The target was a type II toxin-antitoxin system VapC family toxin from Thiothrix.

Target sequence: MQHILVDTGAWYAYMDKDDPDHERVAEVLEAHYPLLLTTDFIADEALTLLRYRAGRNAAVRFGELLYSGTLCRLEYITKADQQKAWALFLKYSDHCFSFTDCTSFIVTQRLQIGTAIAIDSDFRAYGLHCLPVNP

Starting nanobody (numbered sequentially along the chain): QVQLQESGGGLVQAGGSLRLSCAASGSNLFLYEVGWYRQAPGKEREQVAGIKLFGGTNYADSVKGRFTISRDNDTVYLQMNSLKPEDTAVYYCAAALRRADTGEIVELYWGQGTQVTVSS

Predicted structure:
Amino acid sequence: MQHILVDTGAWYAYMDKDDPDHERVAEVLEAHYPLLLTTDFIADEALTLLRYRAGRNAAVRFGELLYSGTLCRLEYITKADQQKAWALFLKYSDHCFSFTDCTSFIVTQRLQIGTAIAIDSDFRAYGLHCLPVNP
Amino acid sequence: QVQLQESGGGLVQAGGSLRLSCAASGSNLFLYEVGWYRQAPGKEREQVAGIKLFGGTNYADSVKGRFTISRDNDTVYLQMNSLKPEDTAVYYCAAALRRADTGEIVELYWGQGTQVTVSS
């Protein structure tokens, strides 16, 4: 079975019960468990965002889920991944892709992942099939 | 080391309600898939309700519409309504930690159980 990449916005929406996307994201995460995958760069971004916007408890809970091994597969960004992501970052100068997005795109190519769980449009603009499906 | 403790059992008349609670020491239940099980004298233990990591729930046919499982961050509840004498049993909570890459259970903990008795 093919893994599905989970991006920062989806983790945030799941961890913040007041997020307007919370329920839709929770349903999609449940439907694809245990094939969920994220990267350490996404994890860093998600932990930081949760700490800043949702509070210490939410960030700690996410970290406990992540590092217990029950939440998802944690894929580490390699030196080679970073070099390719930098090249991608330079190539797409007219897009608002973050460097973390570029590392995610490289990981999806390396692992032959066609689907992401993400809230914003960047993953769709890159060409991935994105869940939840927008209305 | 995770230890589970059930509470909320007791004696109730048919048609009544009880709310069971399951709490953990040594960890938090939000890390776990949690189930409520029951065992009546002379019968096999059966799952009556479960709640998965991301909030999905399941129920045995015998309790659908009457029992509701829910989770606060640290506590899992079983609301039991419209109780029948047939619901008389020891109720156990169980918590399972799954490995995300395989879905296999790698830790499984059981509570000591709480008695529920429904009189006619």
């Amino acid at each position: 079975m093919q893994h599905i990449l989970v991006d920062t916005g989806a983790w945030y929406a799941y961890m913040d019960k007041d997020d307007p996307d919370h329920e839709r994201v929770a349903e999609v995460l449940e439907a694809h468990y245990p094939l969920l995958l994220t990267t350490d760069f996404i994890a860093d971004e998600a932990l930081t965002l949760l700490r800043y916007r949702a509070g210490r408890n939410a960030a700690v809970r996410f970290g406990e889920l992540l590092y217990s091994g029950t939440l998802c597969r944690l894929e580490y960004i390699t030196k080679a991944d970073q070099q390719k992501a930098w090249a991608l970052f330079l190539k797409y100068s007219d897009h608002c892709f973050s460097f973390t997005d570029c590392t995610s795109f490289i990981v999806t190519q390396r692992l032959q992942i066609g689907t992401a769980i993400a809230i914003d449009s960047d993953f769709r603009a890159y060409g991935l099939h994105c869940l939840p499906v927008n209305p | 080391q995770v230890q589970l403790q059930e509470s909320g059992g007791g004696l109730v008349q048919a048609g009544g309600s009880l709310r069971l609670s399951c709490a953990a020491s040594g960890s938090n239940l939000f890390l776990y898939e949690v189930g409520w099980y029951r065992q009546a004298p002379g019968k096999e233990r059966e799952q009556v309700a479960g709640i998965k990591l991301f909030g999905g729930t399941n129920y045995a046919d015998s309790v659908k519409g009457r029992f509701t499982i829910s989770r606060d961050n640290d506590t899992v509840y079983l609301q039991m309504n419209s109780l029948k004498p047939e619901d008389t049993a020891v109720y156990y909570c169980a918590a399972a930690l799954r490995r995300a890459d395989t879905g296999e259970i790698v830790e499984l903990y059981w509570g000591q159980g709480t008695q529920v008795t429904v009189s006619s």

All structures and binding effects described here were predicted by computation, and none was measured.

The first mutant was F30I/R99Y. In the starting binder, F30 in CDR1 lay against R61, E64 and L65 on a target helix, while R99 in CDR3 only grazed target Y33 and G69. With both substitutions introduced, predicted affinity for the target fell sharply. The mutant could not be placed reliably on the target, so no new contacts could be read, and the loss could not be assigned to either position.

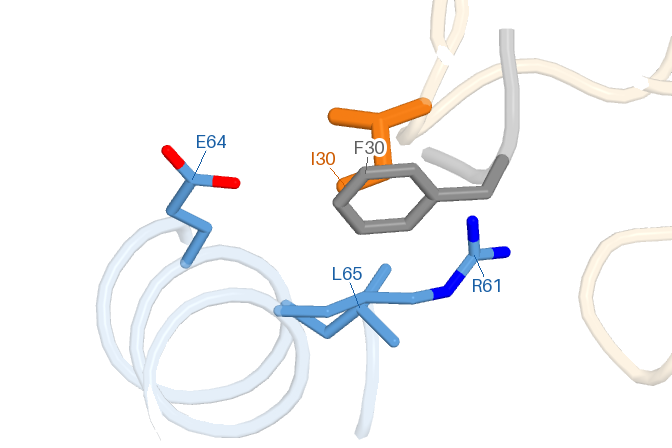
F30I beside target R61, E64 and L65, with the old side chain in gray, the new one in orange and target residues in blue. Only one of the repeated predictions is pictured each time, with dashes for its possible hydrogen bonds; a bond that most other predictions lack is treated as absent in the text.

F30M replaced only the ring resting on target R61, E64 and L65. With this substitution, the binder likely ranked far below the starting design in predicted binding. M30 still reached target R61 and L65 and added M15, but it no longer touched E64, and binder R98 lost its backbone hydrogen bond to target T70. A flexible hydrophobic chain was apparently a poor substitute for a flat ring on this helix.

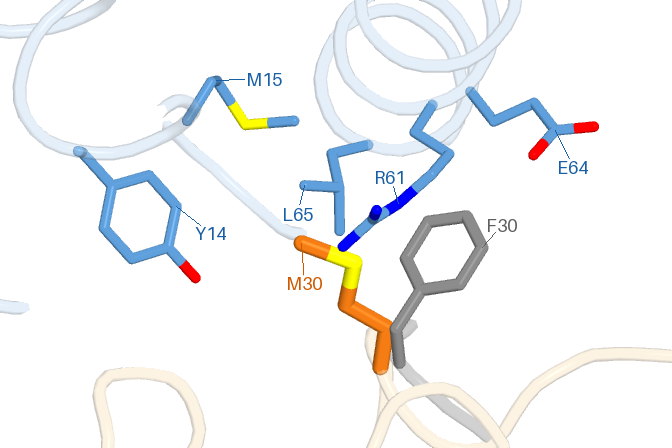
F30M with target Y14, M15, R61, E64 and L65.

F54L altered CDR2, where F54 nestled among target Y14, L29, E30, Y33, L36 and L71 and made a backbone hydrogen bond to E30. Taken on its own, the substitution appeared to strongly disfavor binding in the predictions. No dependable bound structure emerged. Leucine is smaller and not aromatic, and it probably filled this largely hydrophobic pocket less well.

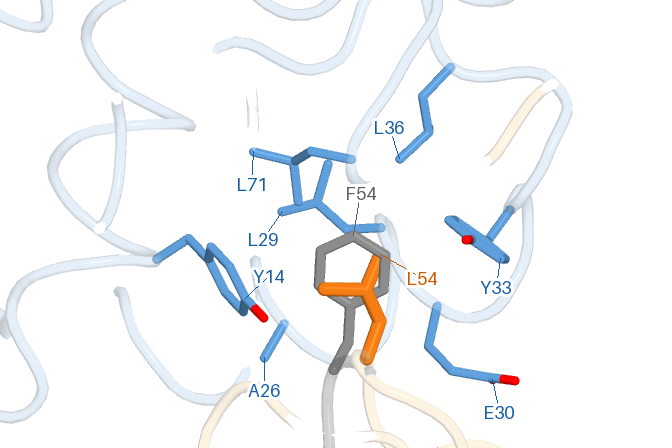
F54L among target Y14, L29, E30, Y33, L36 and L71.

D101G removed a CDR3 side chain that had no consistent contact with the target. The mutant was predicted to behave as an improved binder and became the working design. G101 formed a backbone-to-backbone hydrogen bond with target P34, although binder A100 stopped touching target T70. Glycine's small size and conformational freedom may have let the two main chains meet with little strain.

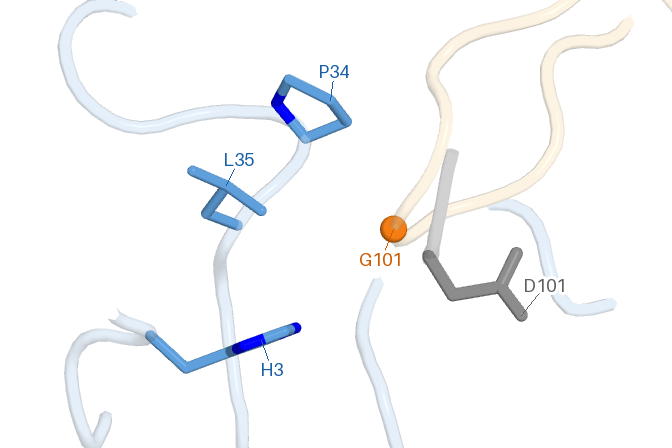
D101G near target H3, P34 and L35.

L97Q put a polar amide in place of a CDR3 leucine that leaned on target T70. The binder with L97Q was predicted to outbind the working design, and the substitution was kept. Q97 also rested on T70. Elsewhere, binder N73 gained packing against target R61, and binder N28 lost a hydrogen bond to target E64. These contacts did not clearly explain the gain, though a longer, more flexible side chain may have suited the spot.

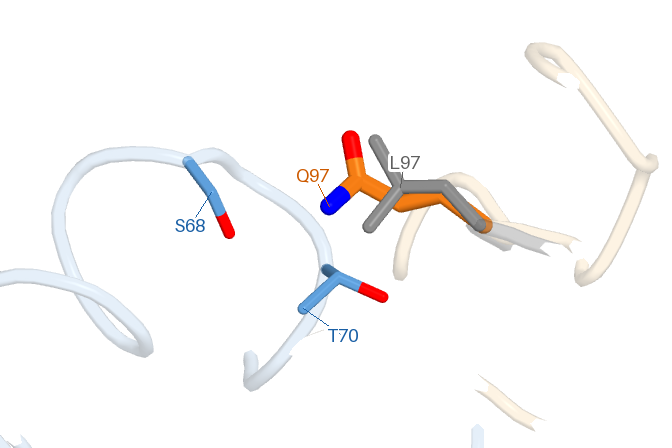
L97Q beside target S68 and T70.

N28K/Q97M changed N28 in CDR1, which by then only brushed target E64, along with the glutamine on target T70. With the pair introduced, computed affinity rose, and the working design now carried N28K/L97M/D101G relative to the start. K28 formed a salt bridge with target E64, and M97 covered target S68 as well as T70. Target R61 lost its packing with binder N73 and a salt bridge with binder D74. The new charge pair, the methionine's broader contact or both could have outweighed those losses.

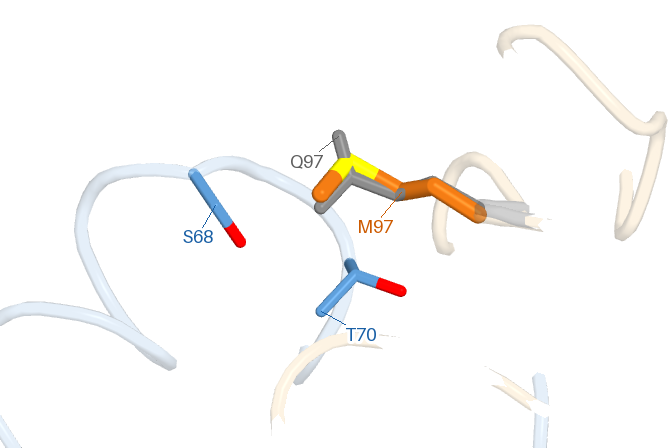
Q97M beside target S68 and T70.

F30A/F54L shrank two aromatic residues, one on target R61, E64 and L65 and the other in the pocket around target Y14 and Y33. This mutant was expected to rank far below the working design as a binder. A30 scarcely reached target R61 and L65. L54 touched target Y14, L29, E30 and Y33 but not L36 or L71, and its backbone hydrogen bond went to Y14 instead of E30. Binder L53 and G55 lost their backbone hydrogen bonds, although L53 gained contact with target L65. Both sites were probably left underfilled.

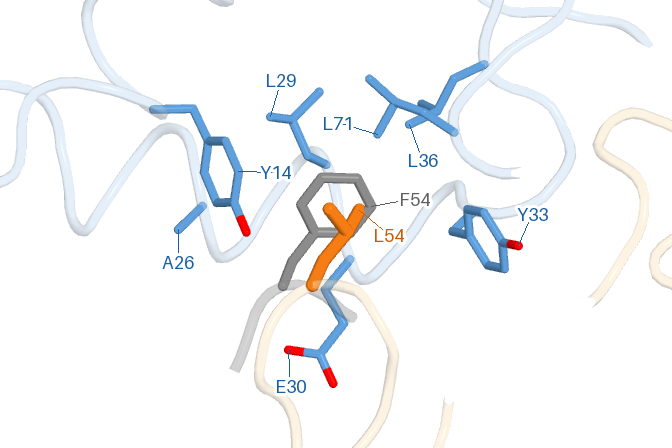
F54L with target Y14, A26, L29, E30, Y33, L36 and L71.

L53A/F54T changed the pocket phenylalanine and its neighbor L53, which lay against target Y33 and T70 and made a backbone hydrogen bond to target Y14. Taken together, the substitutions appeared to weigh heavily against modelled binding. The position of the bound mutant was too uncertain to define contacts. Removing so much hydrophobic surface from CDR2 was a plausible cause, though the share of L53A was unknown.

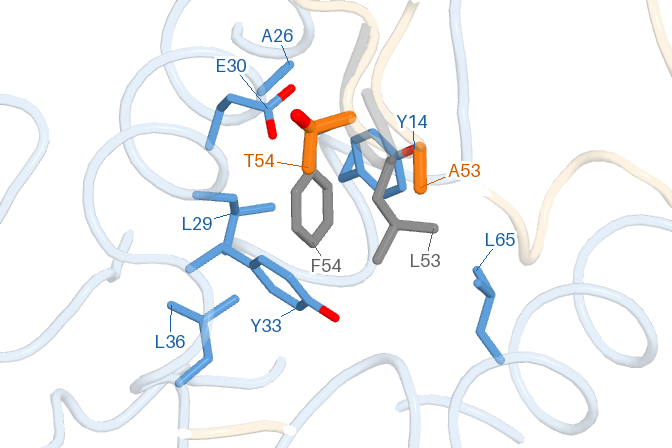
L53A/F54T laid onto the working design's pose, with target Y14, L29, E30, Y33, L36 and L65.

F54W placed a larger ring at the position surrounded by target Y14, L29, E30, Y33, L36 and L71. In the predictions, it behaved as a severely compromised binder. W54 touched the same residues but lacked the backbone hydrogen bond to E30. Binder K52 also came off target E30, and binder L53 off target Y33 and T70. The bulkier indole seemed to fit only by displacing the surrounding loop, which, together with F54L, suggested a pocket closely matched to phenylalanine.

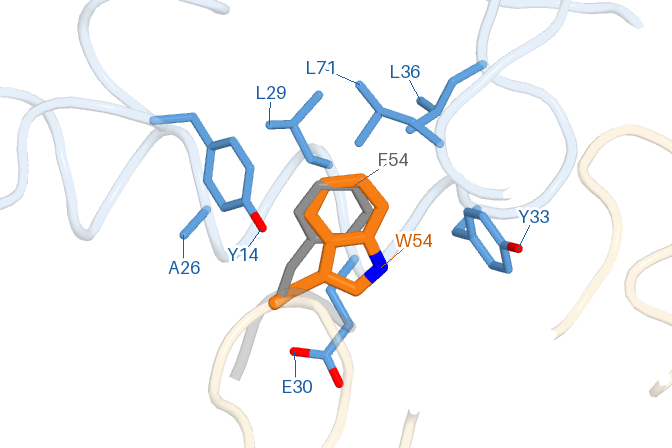
F54W among target Y14, L29, E30, Y33, L36 and L71.

F30Y added a hydroxyl to the ring lying on target R61, E64 and L65. The binder with F30Y roughly matched the working design in predicted affinity, and F30 was retained. Y30 stayed against R61 and L65 and hydrogen-bonded to E64, while binder K28 lost its salt bridge to that same glutamate. The ring probably preserved the important packing, with one polar interaction traded for another.

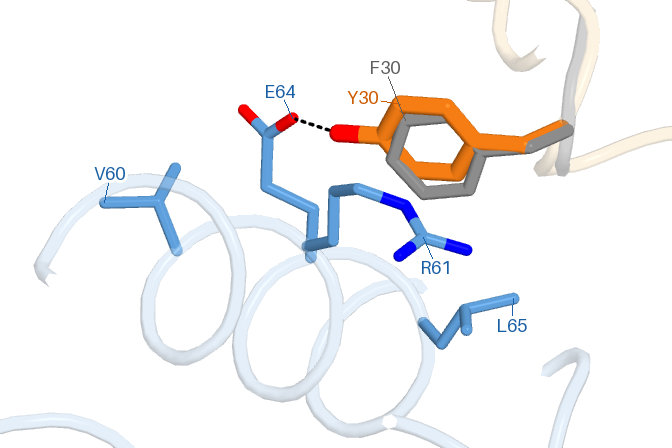
F30Y beside target V60, R61, E64 and L65.

F30H/F54R put an imidazole at the position facing target R61, E64 and L65, and a positive charge at the one occupying the pocket around target Y14 and Y33. With these introduced, predicted affinity dropped steeply. The complex could not be modelled with confidence. Burying arginine among leucines and tyrosines would likely be costly, and histidine is smaller and more polar than phenylalanine, but the two effects could not be separated.

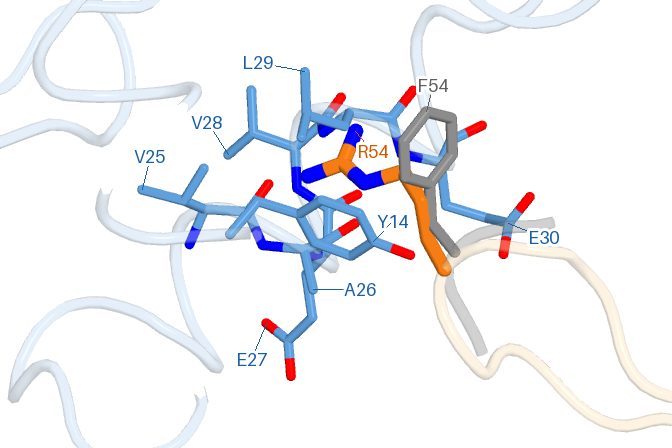
F54R laid onto the working design's pose, with target Y14 and V25 through E30.

G101F gave a large side chain to the glycine whose main chain bonded to that of target P34. With G101F, the binder likely ranked below the working design in computed affinity, so the glycine stayed. F101 kept the hydrogen bond and added contact with target H3, so the contacts alone did not explain the decline. Since glycine was favored over both aspartate and phenylalanine, the loop may have sat most comfortably with no side chain here.

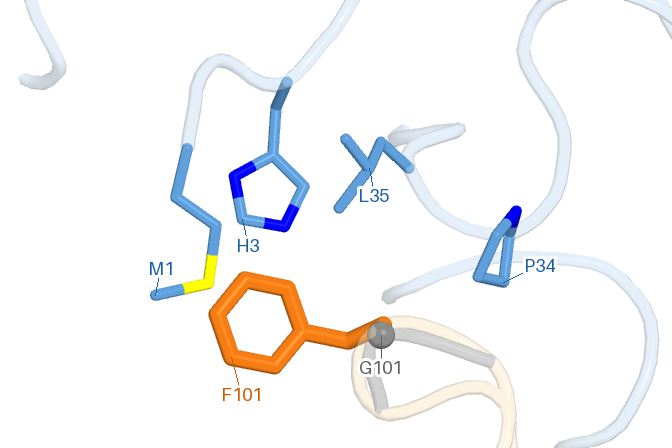
G101F near target M1, H3, P34 and L35.

A100M/G103Y enlarged two small CDR3 residues. A100 touched target C72 and shared a main-chain hydrogen bond with target G69, while G103 only skimmed target P34. As a pair, the substitutions were predicted to disfavor binding strongly. M100 contacted target Y33, P34, T70 and C72 but lost the bond to G69, and Y103 settled on P34. Binder R98 lost its hold on target Y33 and T70, while binder L31 shifted from target E64 to S68 and T70, making a backbone hydrogen bond with the latter. The added bulk probably pushed CDR3 out of its hydrogen-bonding position.

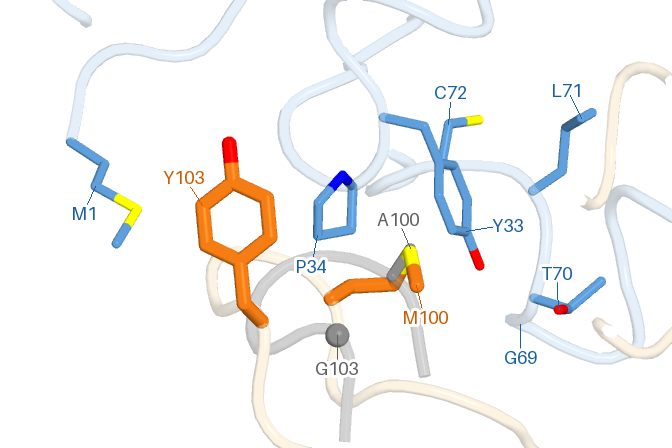
A100M/G103Y with target Y33, P34, G69, T70, L71 and C72.

L31N/R98Q replaced a CDR1 leucine lying on target E64 and L65, and a CDR3 arginine that rested on target Y33 and made a backbone hydrogen bond to target T70. The mutant was modelled as a much weaker binder than the working design. Q98 kept both of the arginine's interactions, whereas N31 made only glancing contact with target E64, L65 and T70. That pointed toward lost hydrophobic packing at position 31, although a role for the arginine's charge or length could not be excluded.

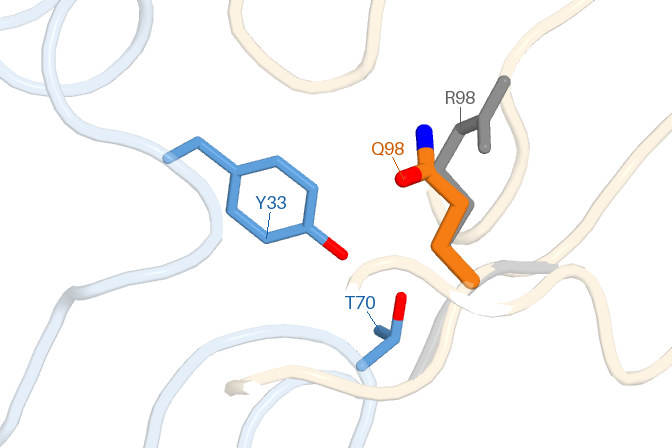
R98Q beside target Y33 and T70.

F30K/R98P exchanged the ring on target R61, E64 and L65 for lysine, and the arginine at target Y33 and T70 for proline. This binder was predicted to underperform the working design by a wide margin. K30 touched R61 and formed a salt bridge with E64 but gave up L65. P98 lay against Y33 and T70 without the backbone hydrogen bond, perhaps because proline constrains the main chain and has no amide hydrogen. Binder L31 lost contact with target E64, binder M97 lost target T70, and binder E33 came close to the like-charged target E30. Either substitution could have driven the loss.

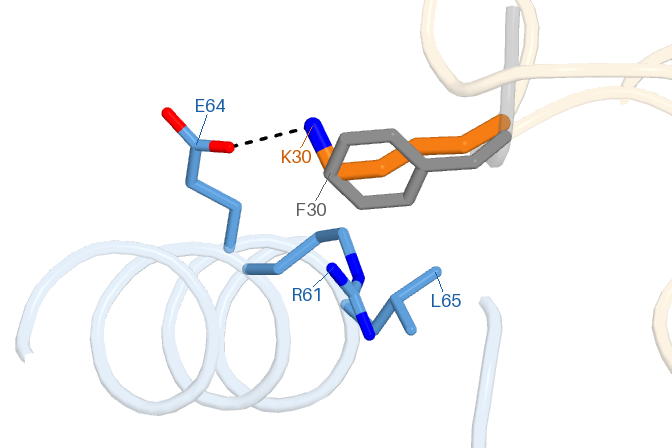
F30K beside target R61, E64 and L65.

The best design overall was N28K/L97M/D101G, which was predicted to bind far better than the starting nanobody and had a confidently modelled interface.

Final sequence: QVQLQESGGGLVQAGGSLRLSCAASGSKLFLYEVGWYRQAPGKEREQVAGIKLFGGTNYADSVKGRFTISRDNDTVYLQMNSLKPEDTAVYYCAAAMRRAGTGEIVELYWGQGTQVTVSS

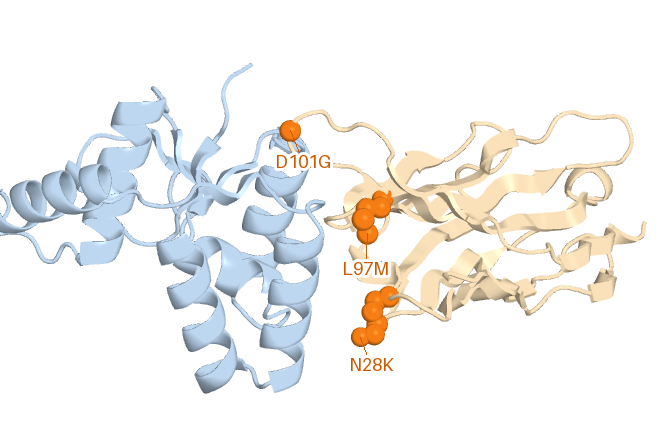
The final complex, with the target in pale blue, the binder in pale orange and the side chains that differ from the start as orange spheres.

The predictions favored a binder built around two aromatic anchors. Position 54 did best with phenylalanine in the pocket formed by target Y14, L29, E30, Y33, L36 and L71, supported by CDR2 backbone hydrogen bonds to Y14 and E30. Both leucine and tryptophan fared far worse there. Position 30 accepted phenylalanine or tyrosine against target R61, E64 and L65, but not methionine. Beside it, a hydrophobic residue such as the binder's L31 seemed worth keeping.

Around those anchors, the predictions favored glycine at binder position 101, bonding to the main chain of target P34. They also favored lysine at 28, facing target E64, together with methionine at 97, over target S68 and T70, although these two were only assessed as a pair. The changes to avoid were removing either anchor ring, enlarging the one at 54, adding bulk at 101 or at 100 and 103 together, and possibly proline at 98. Extra side-chain contacts did not raise predicted affinity in any mutant that lost backbone hydrogen bonds from CDR2 or CDR3.